Engineer: The target is a carrier domain-containing protein from a Bacteroidota bacterium: MSDKLKIEEALFAYVKENTYKETDSLTADTMLFVEGIFDSMGFALLLDHLEEAFGVSPDDDDLVEENFESINAIVAFIEKKRLSDS

The starting design is an antibody Fv: VH: QVQLVQSGAEVKKPGASVKVSCKASGYTFTKSKMSWVRQAPGQGIEWMGWIRPNNGDTNYAQKVQGRVTMTTDRSTSTAYMDLRSLRSDDTAVYYCARDARDENSGRRRYSPMGVWGQGTTVTVSS VL: DVVMTQSPLSLPVTLGQPASISCRSSQSDLTIVEQGLINWFQQRPGQSPRRLIYKLYFRDSGVPDRFSGSGSGTDFTLKISRVEAEDVGFYYCMQSLNGLYTFGGGTKVEIK

Folding the sequences together gives this model.
């Protein structure tokens, strides 16, 4: 199983457990902030989760909505940071 | 244990330049940005810019663009701020401050300006 | 260019009472991520500034739990639940946006 699929599965589980919004229609392309799945507190907690679960510590330049707006975006961001950290 | 120790006070005439140093210890110097700010007497904090020690990238505030150069010397873990064409309104306390982790939180993310130097007074008068 | 507007400029408080400091960003279209890039600094008389709050909500280690940050949109608040004598000094918000750090004008907290 690819690391990408493992990361994606973990993020689906995290998002489903960490929002008050209905998630039956959640996909990897769902716009997490636009659709209200996460607010600013949800984003702050997501950053903690990325460190805890994936060892990824975003720097200031990484903190743009494009990197975190969907599960697909977060997966791509995690993969990018892991390569630079290797 | 993390410390930023700045160079001593400077008195300058208008038109001169000043170079303030900031020696870092207690962390890996190349891991975080170093900012420079200043505070004129009785005034608030004004950010001047930052430098990334690992590659030399800089970003300067518009107000000082063209007059400031920020550099580092990785062999001595020292950051420098050089301000040219000094004016009387450049009189201020100048601080270095680095992005820093929240110590003892378990978080490894660097967040802005978590550790500060003691300040360097620069006086510009004729 | 972004401007961070703090209010009040001077905040006289009674010991043991709450205090609230407001900070507003001139950038009207902040994303959720950008709204979380607010920091708060304290400068006691005669001292260098120190960071109190980062990423809008998190207290630095060693900062008393009477300090808390909150906000959304363009409006951000630092609260002190019970002011103590050691809280006298200046407080600054700072927004990190597009590689630029922008400080508010500051709020002087003093005991009346």
């Amino acid at each position: 199983m690819s690391d990408k699929l493992k990361i994606e599965e973990a993020l689906f589980a995290y998002v489903k457990e960490n929002t008050y919004k209905e998630t039956d229609s959640l996909t990897a392309d769902t716009m997490l902030f636009v659709e209200g799945i996460f607010d600013s507190m949800g984003f702050a907690l997501l950053l903690d989760h990325l460190e805890e679960a994936f060892g990824v510590s975003p720097d200031d330049d990484d903190l743009v909505e494009e990197n975190f707006e969907s599960i697909n975006a977060i997966v791509a961001f995690i993969e990018k940071k892991r390569l630079s950290d290797s | 244990q993390v410390q930023l120790v700045q160079s001593g006070a400077e008195v300058k005439k208008p038109g001169a330049s000043v170079k303030v140093s900031c020696k870092a210890s207690g962390y890996t110097f190349t891991k975080s940005k170093m900012s420079w700010v200043r505070q004129a007497p009785g005034q608030g904090i004004e950010w001047m810019g930052w430098i990334r020690p690992n590659n030399g990238d800089t970003n300067y505030a518009q107000k000082v663009q063209g007059r400031v150069t920020m550099t580092t010397d990785r062999s001595t873990s020292t950051a420098y701020m050089d301000l040219r064409s000094l004016r009387s309104d450049d009189t201020a306390v100048y601080y270095c401050a680095r992005d820093a982790r929240d110590e003892n939180s378990g978080r490894r993310r660097y967040s802005p300006m978590g550790v500060w130097g003691q300040g360097t007074t620069v006086t510009v008068s004729s | 260019d972004v401007v961070m507007t703090q209010s009040p400029l001077s905040l006289p408080v009674t010991l043991g009472q709450p205090a609230s400091i407001s900070c507003r960003s001139s950038q009207s279209d902040l994303t959720i991520v950008e709204q979380g890039l607010i920091n708060w600094f304290q400068q006691r008389p005669g001292q260098s500034p120190r960071r109190l709050i980062y990423k809008l909500y998190f207290r630095d280690s060693g900062v008393p739990d009477r300090f808390s940050g909150s906000g959304s949109g363009t409006d951000f608040t630092l609260k002190i639940s019970r002011v103590e004598a050691e809280d006298v000094g200046f407080y600054y918000c700072m927004q990190s946006l597009n590689g630029l750090y922008t400080f508010g004008g500051g709020t002087k907290v003093e005991i009346k």

How does it sit?

Analyst: The heavy chain (HC) sets arginines and a lysine against the target's Asp48, Glu51, Asp60 and Asp61. The light chain (LC) covers a largely hydrophobic patch around target Phe33, Phe43, Ala44 and Leu63. Numbering is sequential along each chain, and residues without HC or LC are the target's. Every structure and outcome here is computed, with no binding measured.

Engineer: Does binding get better or worse with HC D99E and HC S105G?

Analyst: Most likely neither. HC Asp99 sits near the like-charged Asp60, and glutamate keeps that charge while only grazing Asp59 and Asp60. HC position 105 makes no lasting contact either way.

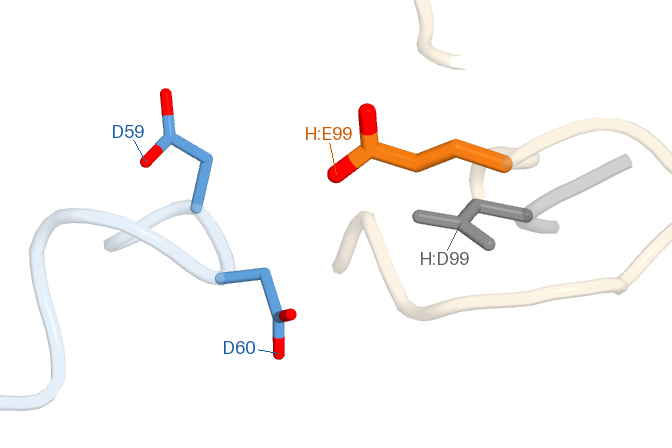
HC D99E beside Asp59 and Asp60, with the old side chain gray, the new one orange and target residues blue. The close-ups each come from a single predicted structure, whose polar contacts are dashed; the description keeps to bonds found in a majority of the models.

Engineer: True or false: HC Y110F with LC I32R changes binding very little.

Analyst: False; predicted binding deteriorates sharply. HC Tyr110 only brushes Asp60, whereas LC Ile32 rests against Phe33, Asp39 and Ser40. Arginine may suit that spot poorly, but the variant has no reliable pose to inspect.

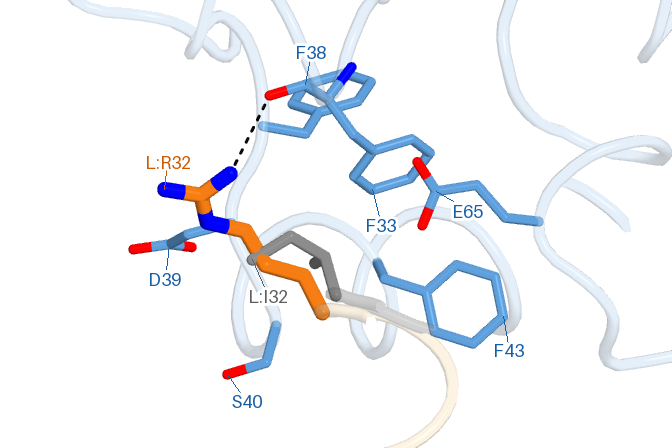
LC I32R with target Phe33, Asp39 and Ser40.

Engineer: Characterise the outcome of HC R108H.

Analyst: Essentially unchanged predicted binding. Histidine still lies against Glu51, though the backbone hydrogen bond to it goes. A long, charged side chain seems dispensable here. The starting design stays.

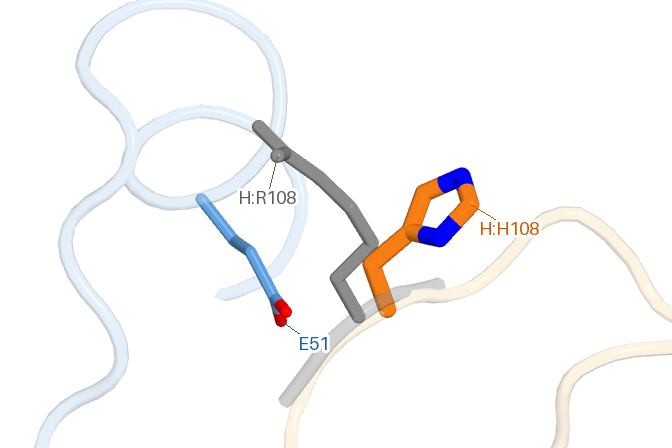
HC R108H near target Glu51, with the old binder overlaid on the new pose.

Engineer: Should I expect HC R108M with LC T31I to leave binding intact?

Analyst: Expect a large change for the worse. Isoleucine lacks the hydroxyl with which LC Thr31 can hydrogen-bond to Glu65, and methionine removes a positive charge near Glu51. With no dependable pose, either could be responsible.

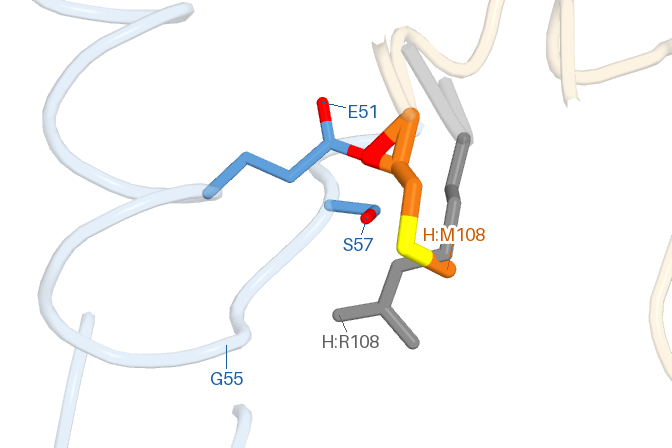
HC R108M with target Glu51, Gly55 and Ser57.

Engineer: How do LC T31R and LC V33K alter the interaction?

Analyst: It is greatly diminished in the prediction, and no pose is convincing. LC Val33 nestles among Phe33, Phe43, Leu63 and Val64, where burying a lysine would probably be costly. The LC Thr31 hydroxyl disappears too.

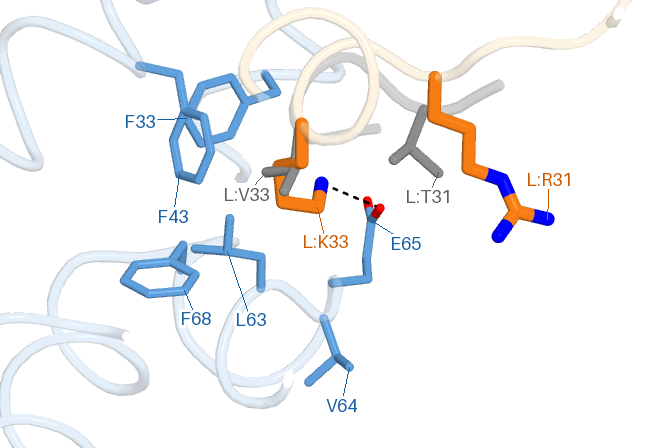
LC V33K and LC T31R with target Phe33, Phe43, Leu63 and Glu65.

Engineer: Does LC F58L strengthen binding?

Analyst: No, predicted binding gets weaker. LC Phe58 lies against Ala44, and leucine leaves the pose uncertain. A flat ring may cover that small helical residue better than a branched chain does.

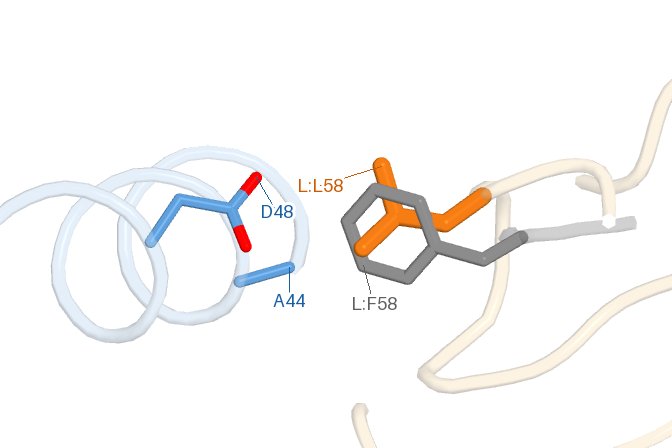
LC F58L with target Ala44 and Asp48.

Engineer: Is binding better or worse with HC R108H and LC V33I?

Analyst: Better, most likely, and this becomes the best design so far. LC Ile33 keeps Phe33, Phe43 and Glu65 and reaches Phe68, although contacts with Leu63 and Val64 fade. HC His108 hydrogen-bonds to Asp48. Since histidine alone changed little, the extra carbon of isoleucine plausibly helps by filling the aromatic pocket.

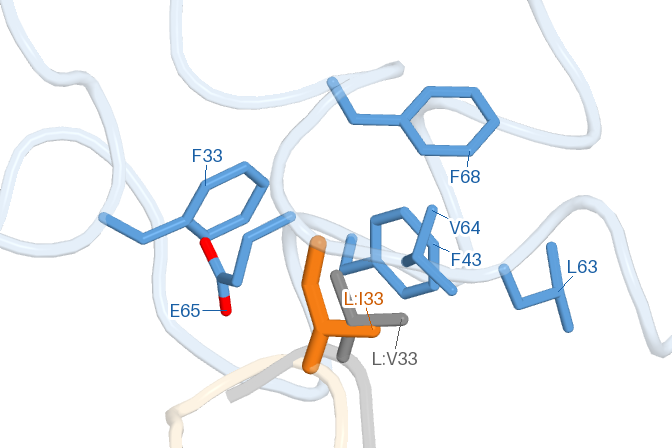
LC V33I among target Phe33, Phe43, Glu65 and Phe68.

Engineer: True or false: compared with that design, LC G36F with LC Y57F changes little.

Analyst: False; predicted binding improves, and both substitutions carry forward. LC Gly36 hardly reaches Ser40, while phenylalanine covers Ser40, Phe43, Ala44 and Leu47. LC Phe57 keeps Ser40 but leaves Met41; the tyrosine's hydrogen bond to Ser40 was already gone. The added hydrophobic cover is the likelier cause, though neither substitution is tested alone.

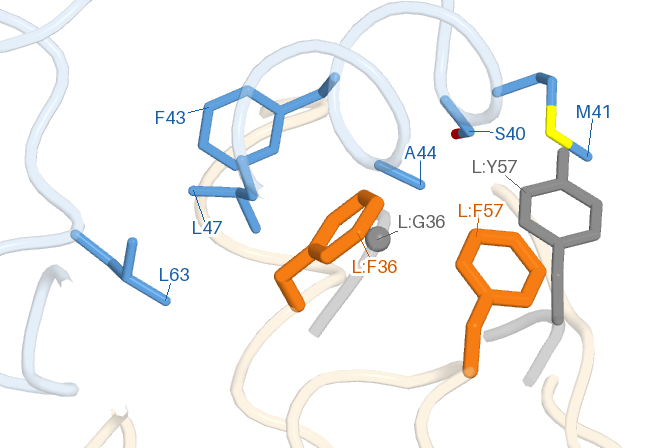
LC G36F and LC Y57F with target Ser40, Phe43, Ala44 and Leu47.

Engineer: What is the outcome of HC H108L with LC I33L?

Analyst: Severely impaired predicted binding, without a trustworthy pose. LC Ile33 by now touches Leu63 and Val64 as well as the aromatic residues, and leucine's different branching may fit badly. A greasy HC Leu108 beside Glu51 could also contribute.

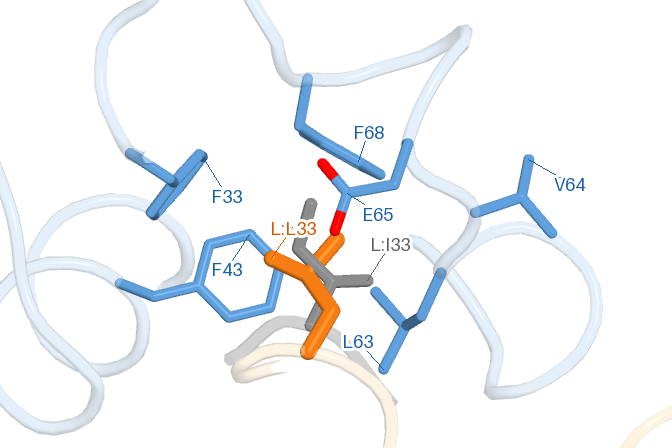
LC I33L among target Phe33, Phe43, Leu63 and Phe68.

Engineer: Should I expect HC K33W to change binding?

Analyst: Yes, for the worse, by the prediction. HC Lys33 forms a salt bridge with Asp61 in the best design so far. Tryptophan leans on that aspartate but cannot pair with its charge, which probably explains the loss.

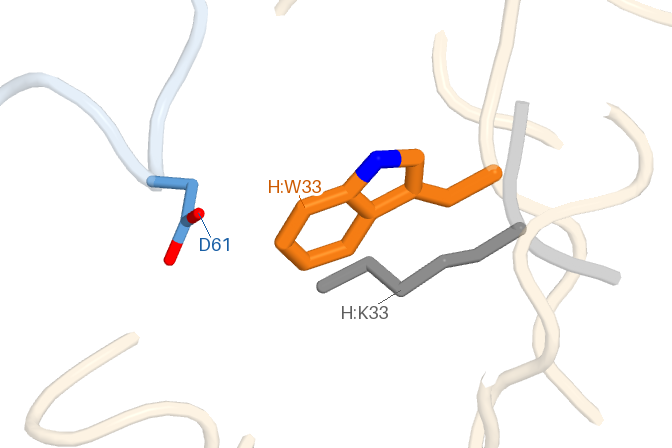
HC K33W beside target Asp61.

Engineer: State how HC H108S with LC S96N alters the interaction.

Analyst: The modelled interaction is about the same. HC Ser108 keeps the backbone hydrogen bond to Glu51 and adds another through its side chain. LC Asn96 hydrogen-bonds to Asp60, as serine does. Neither substitution is kept.

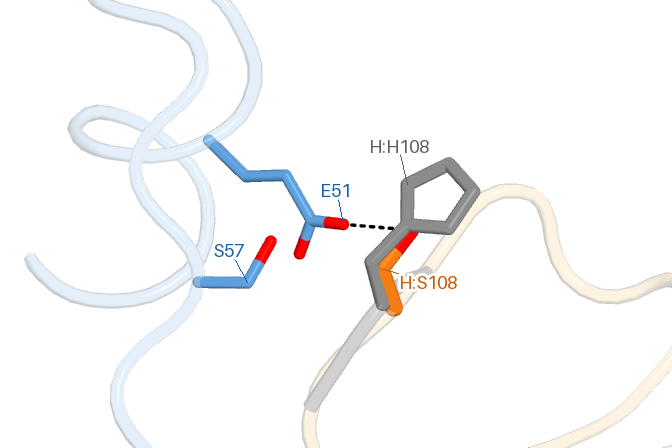
HC H108S with target Glu51 and Ser57.

Engineer: Do HC R107I and HC Y110T strengthen binding?

Analyst: No, predicted binding stays about the same. HC Ile107 gives up the salt bridge to Asp48, while HC Thr110 touches Asp59 as tyrosine does. The bridge may be expendable because HC Arg109 also pairs with Asp48.

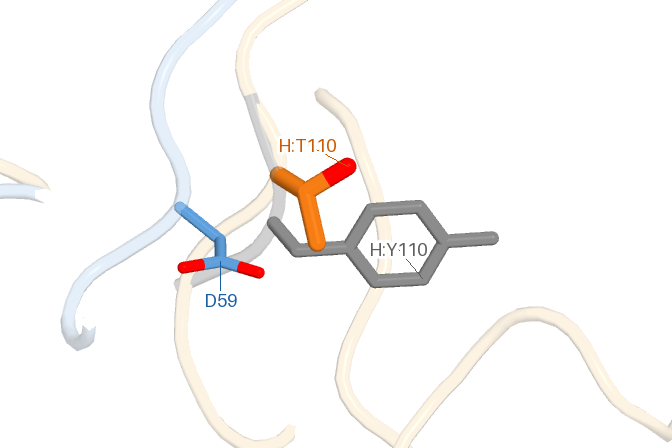
HC Y110T beside target Asp59.

Engineer: Better or worse with LC N39P and LC F58I?

Analyst: Much worse, most likely. LC Pro39 loses a faint contact with Asp60, and LC Ile58 leaves Ala44, only skimming Asp48. The pose shifts, and HC Arg109 loses its bridge to Asp48. This fits a preference for a ring at LC 58, but proline could also distort its loop.

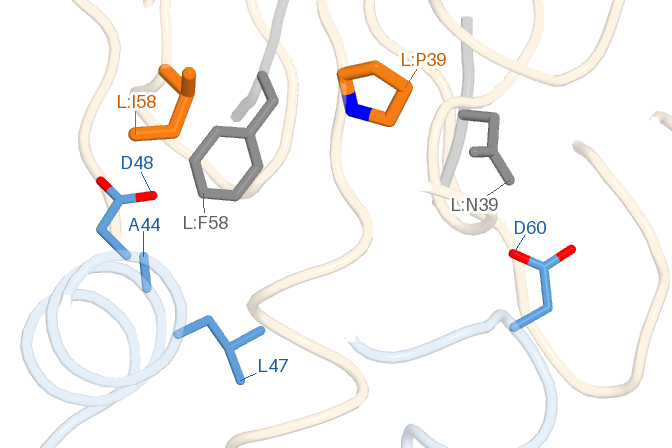
LC F58I and LC N39P with target Ala44, Asp48 and Asp60.

Engineer: True or false: HC S111G with LC I32T makes little difference.

Analyst: False; computed binding deteriorates. LC Thr32 retains Phe33 and Ser40 but loses Asp39, while HC Gly111 gives up only a glancing contact with Asp60. The smaller, more polar threonine is the likelier cause.

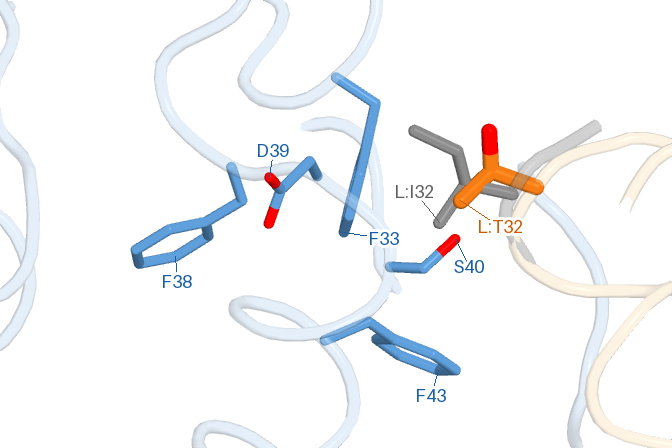
LC I32T with target Phe33, Asp39 and Ser40.

Engineer: Characterise the outcome of LC T31N with LC I33A.

Analyst: Strongly impaired predicted binding. LC Asn31 touches Glu65 without the hydrogen bond, and LC Ala33 no longer reaches Phe33, Glu65 or Phe68. The HC Lys33 bridge to Asp61 also goes. An underfilled pocket and the lost bonds could each matter.

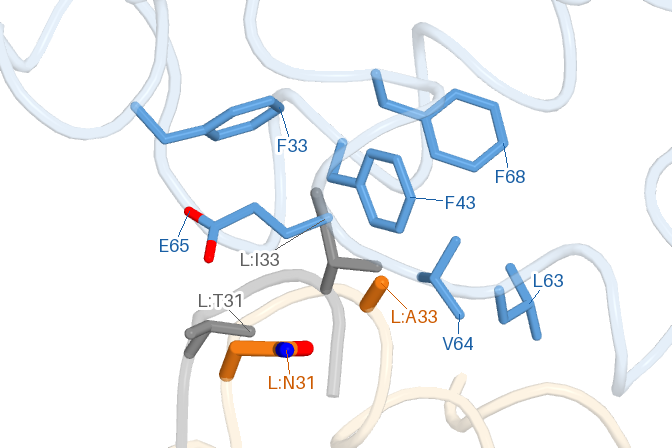
LC I33A and LC T31N with target Phe33, Phe43, Glu65 and Phe68.

Engineer: Should I expect HC K33R to leave binding intact, or change it?

Analyst: Expect a change for the better, making this the best design so far. Arginine keeps the salt bridge to Asp61, and HC Arg109 gains contact with Pro58. The broad guanidinium group may engage the carboxylate better, though the contacts alone do not establish that.

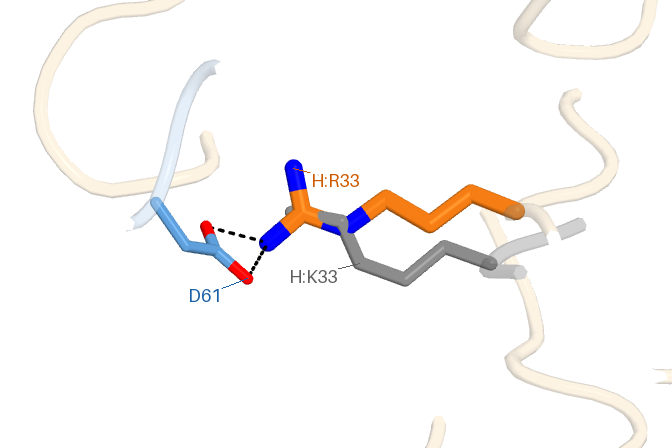
HC K33R beside target Asp61.

Engineer: How do HC S32Y and HC Y110P alter the interaction?

Analyst: The predicted interaction is diminished. HC position 32 stays clear of the target, and HC Pro110 loses tyrosine's light touch on Asp59 and Asp60. HC Arg107 parts from Asp48 and HC Arg109 from Leu47, suggesting an indirect effect on the loop.

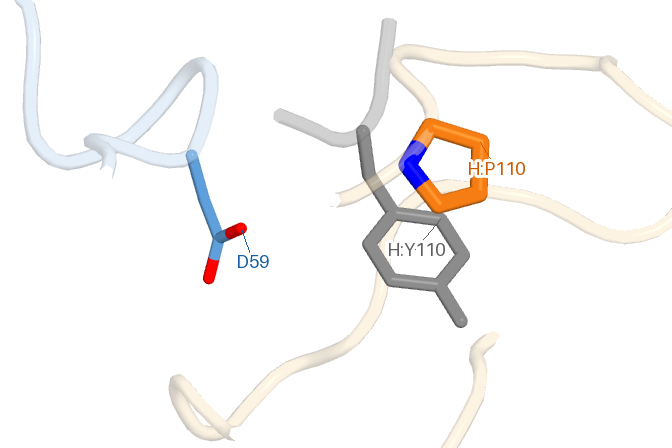
HC Y110P near target Asp59.

Engineer: Does HC Y110P with HC S111G strengthen binding?

Analyst: No, predicted binding stays about the same, so neither is kept. HC Pro110 now rests on Ser57 and Asp59, HC Gly111 grazes Asp60 as serine does, and HC Arg109 loses Leu47 and Pro58. Glycine may accommodate the proline, or HC S32Y may account for the previous step's loss.

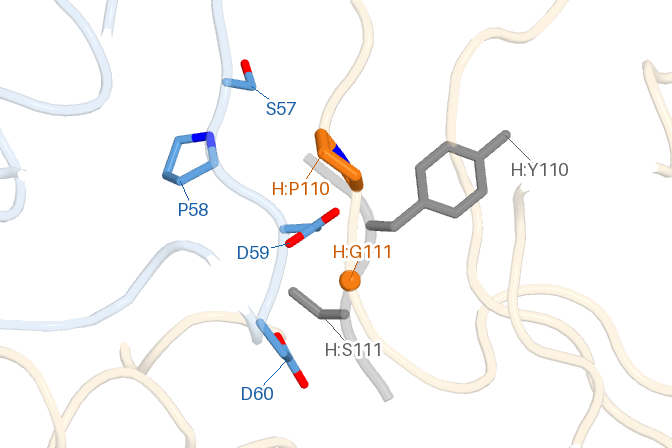
HC Y110P and HC S111G with target Ser57, Pro58, Asp59 and Asp60.

Engineer: Which design is best overall?

Analyst: The one carrying HC K33R, HC R108H, LC V33I, LC G36F and LC Y57F. It is predicted to bind far better than the start, with a confidently modelled interface: VH: QVQLVQSGAEVKKPGASVKVSCKASGYTFTKSRMSWVRQAPGQGIEWMGWIRPNNGDTNYAQKVQGRVTMTTDRSTSTAYMDLRSLRSDDTAVYYCARDARDENSGRHRYSPMGVWGQGTTVTVSS VL: DVVMTQSPLSLPVTLGQPASISCRSSQSDLTIIEQFLINWFQQRPGQSPRRLIYKLFFRDSGVPDRFSGSGSGTDFTLKISRVEAEDVGFYYCMQSLNGLYTFGGGTKVEIK

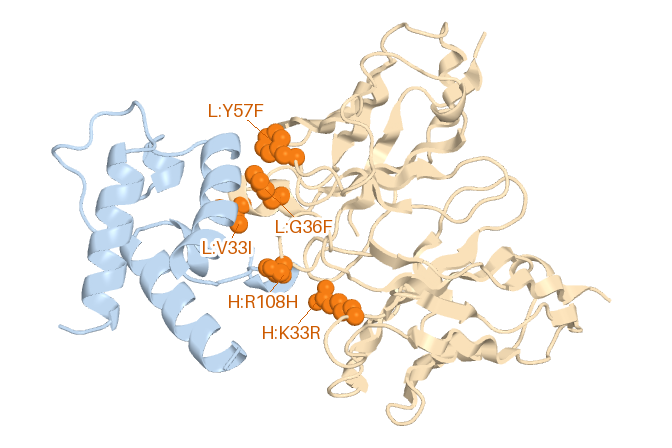
The final complex, with the target pale blue, the binder pale orange and the changed side chains as orange spheres.

Engineer: What does this target want from a binder?

Analyst: The predictions favor close hydrophobic packing from the light chain. That means LC Ile33 in the pocket of Phe33, Phe43 and Phe68, LC Ile32 beside it, and phenylalanines at LC 36, 57 and 58 over the helix from Ser40 to Leu47. LC Thr31 supplies a hydrogen bond to Glu65.

They also favor positive charge facing the acidic residues: HC Arg33 and HC Arg52 at Asp61, HC Arg109 at Asp48 and Glu51, and LC Lys55 at Asp60. HC 107 and 110 look more forgiving, and HC 108 accepts arginine, histidine or serine.

They disfavor tryptophan at HC 33 and aliphatic replacements for LC Phe58. Judging only from paired substitutions, they also argue against charged or polar residues at LC 32, lysine, leucine or alanine at LC 33, and replacing LC Thr31.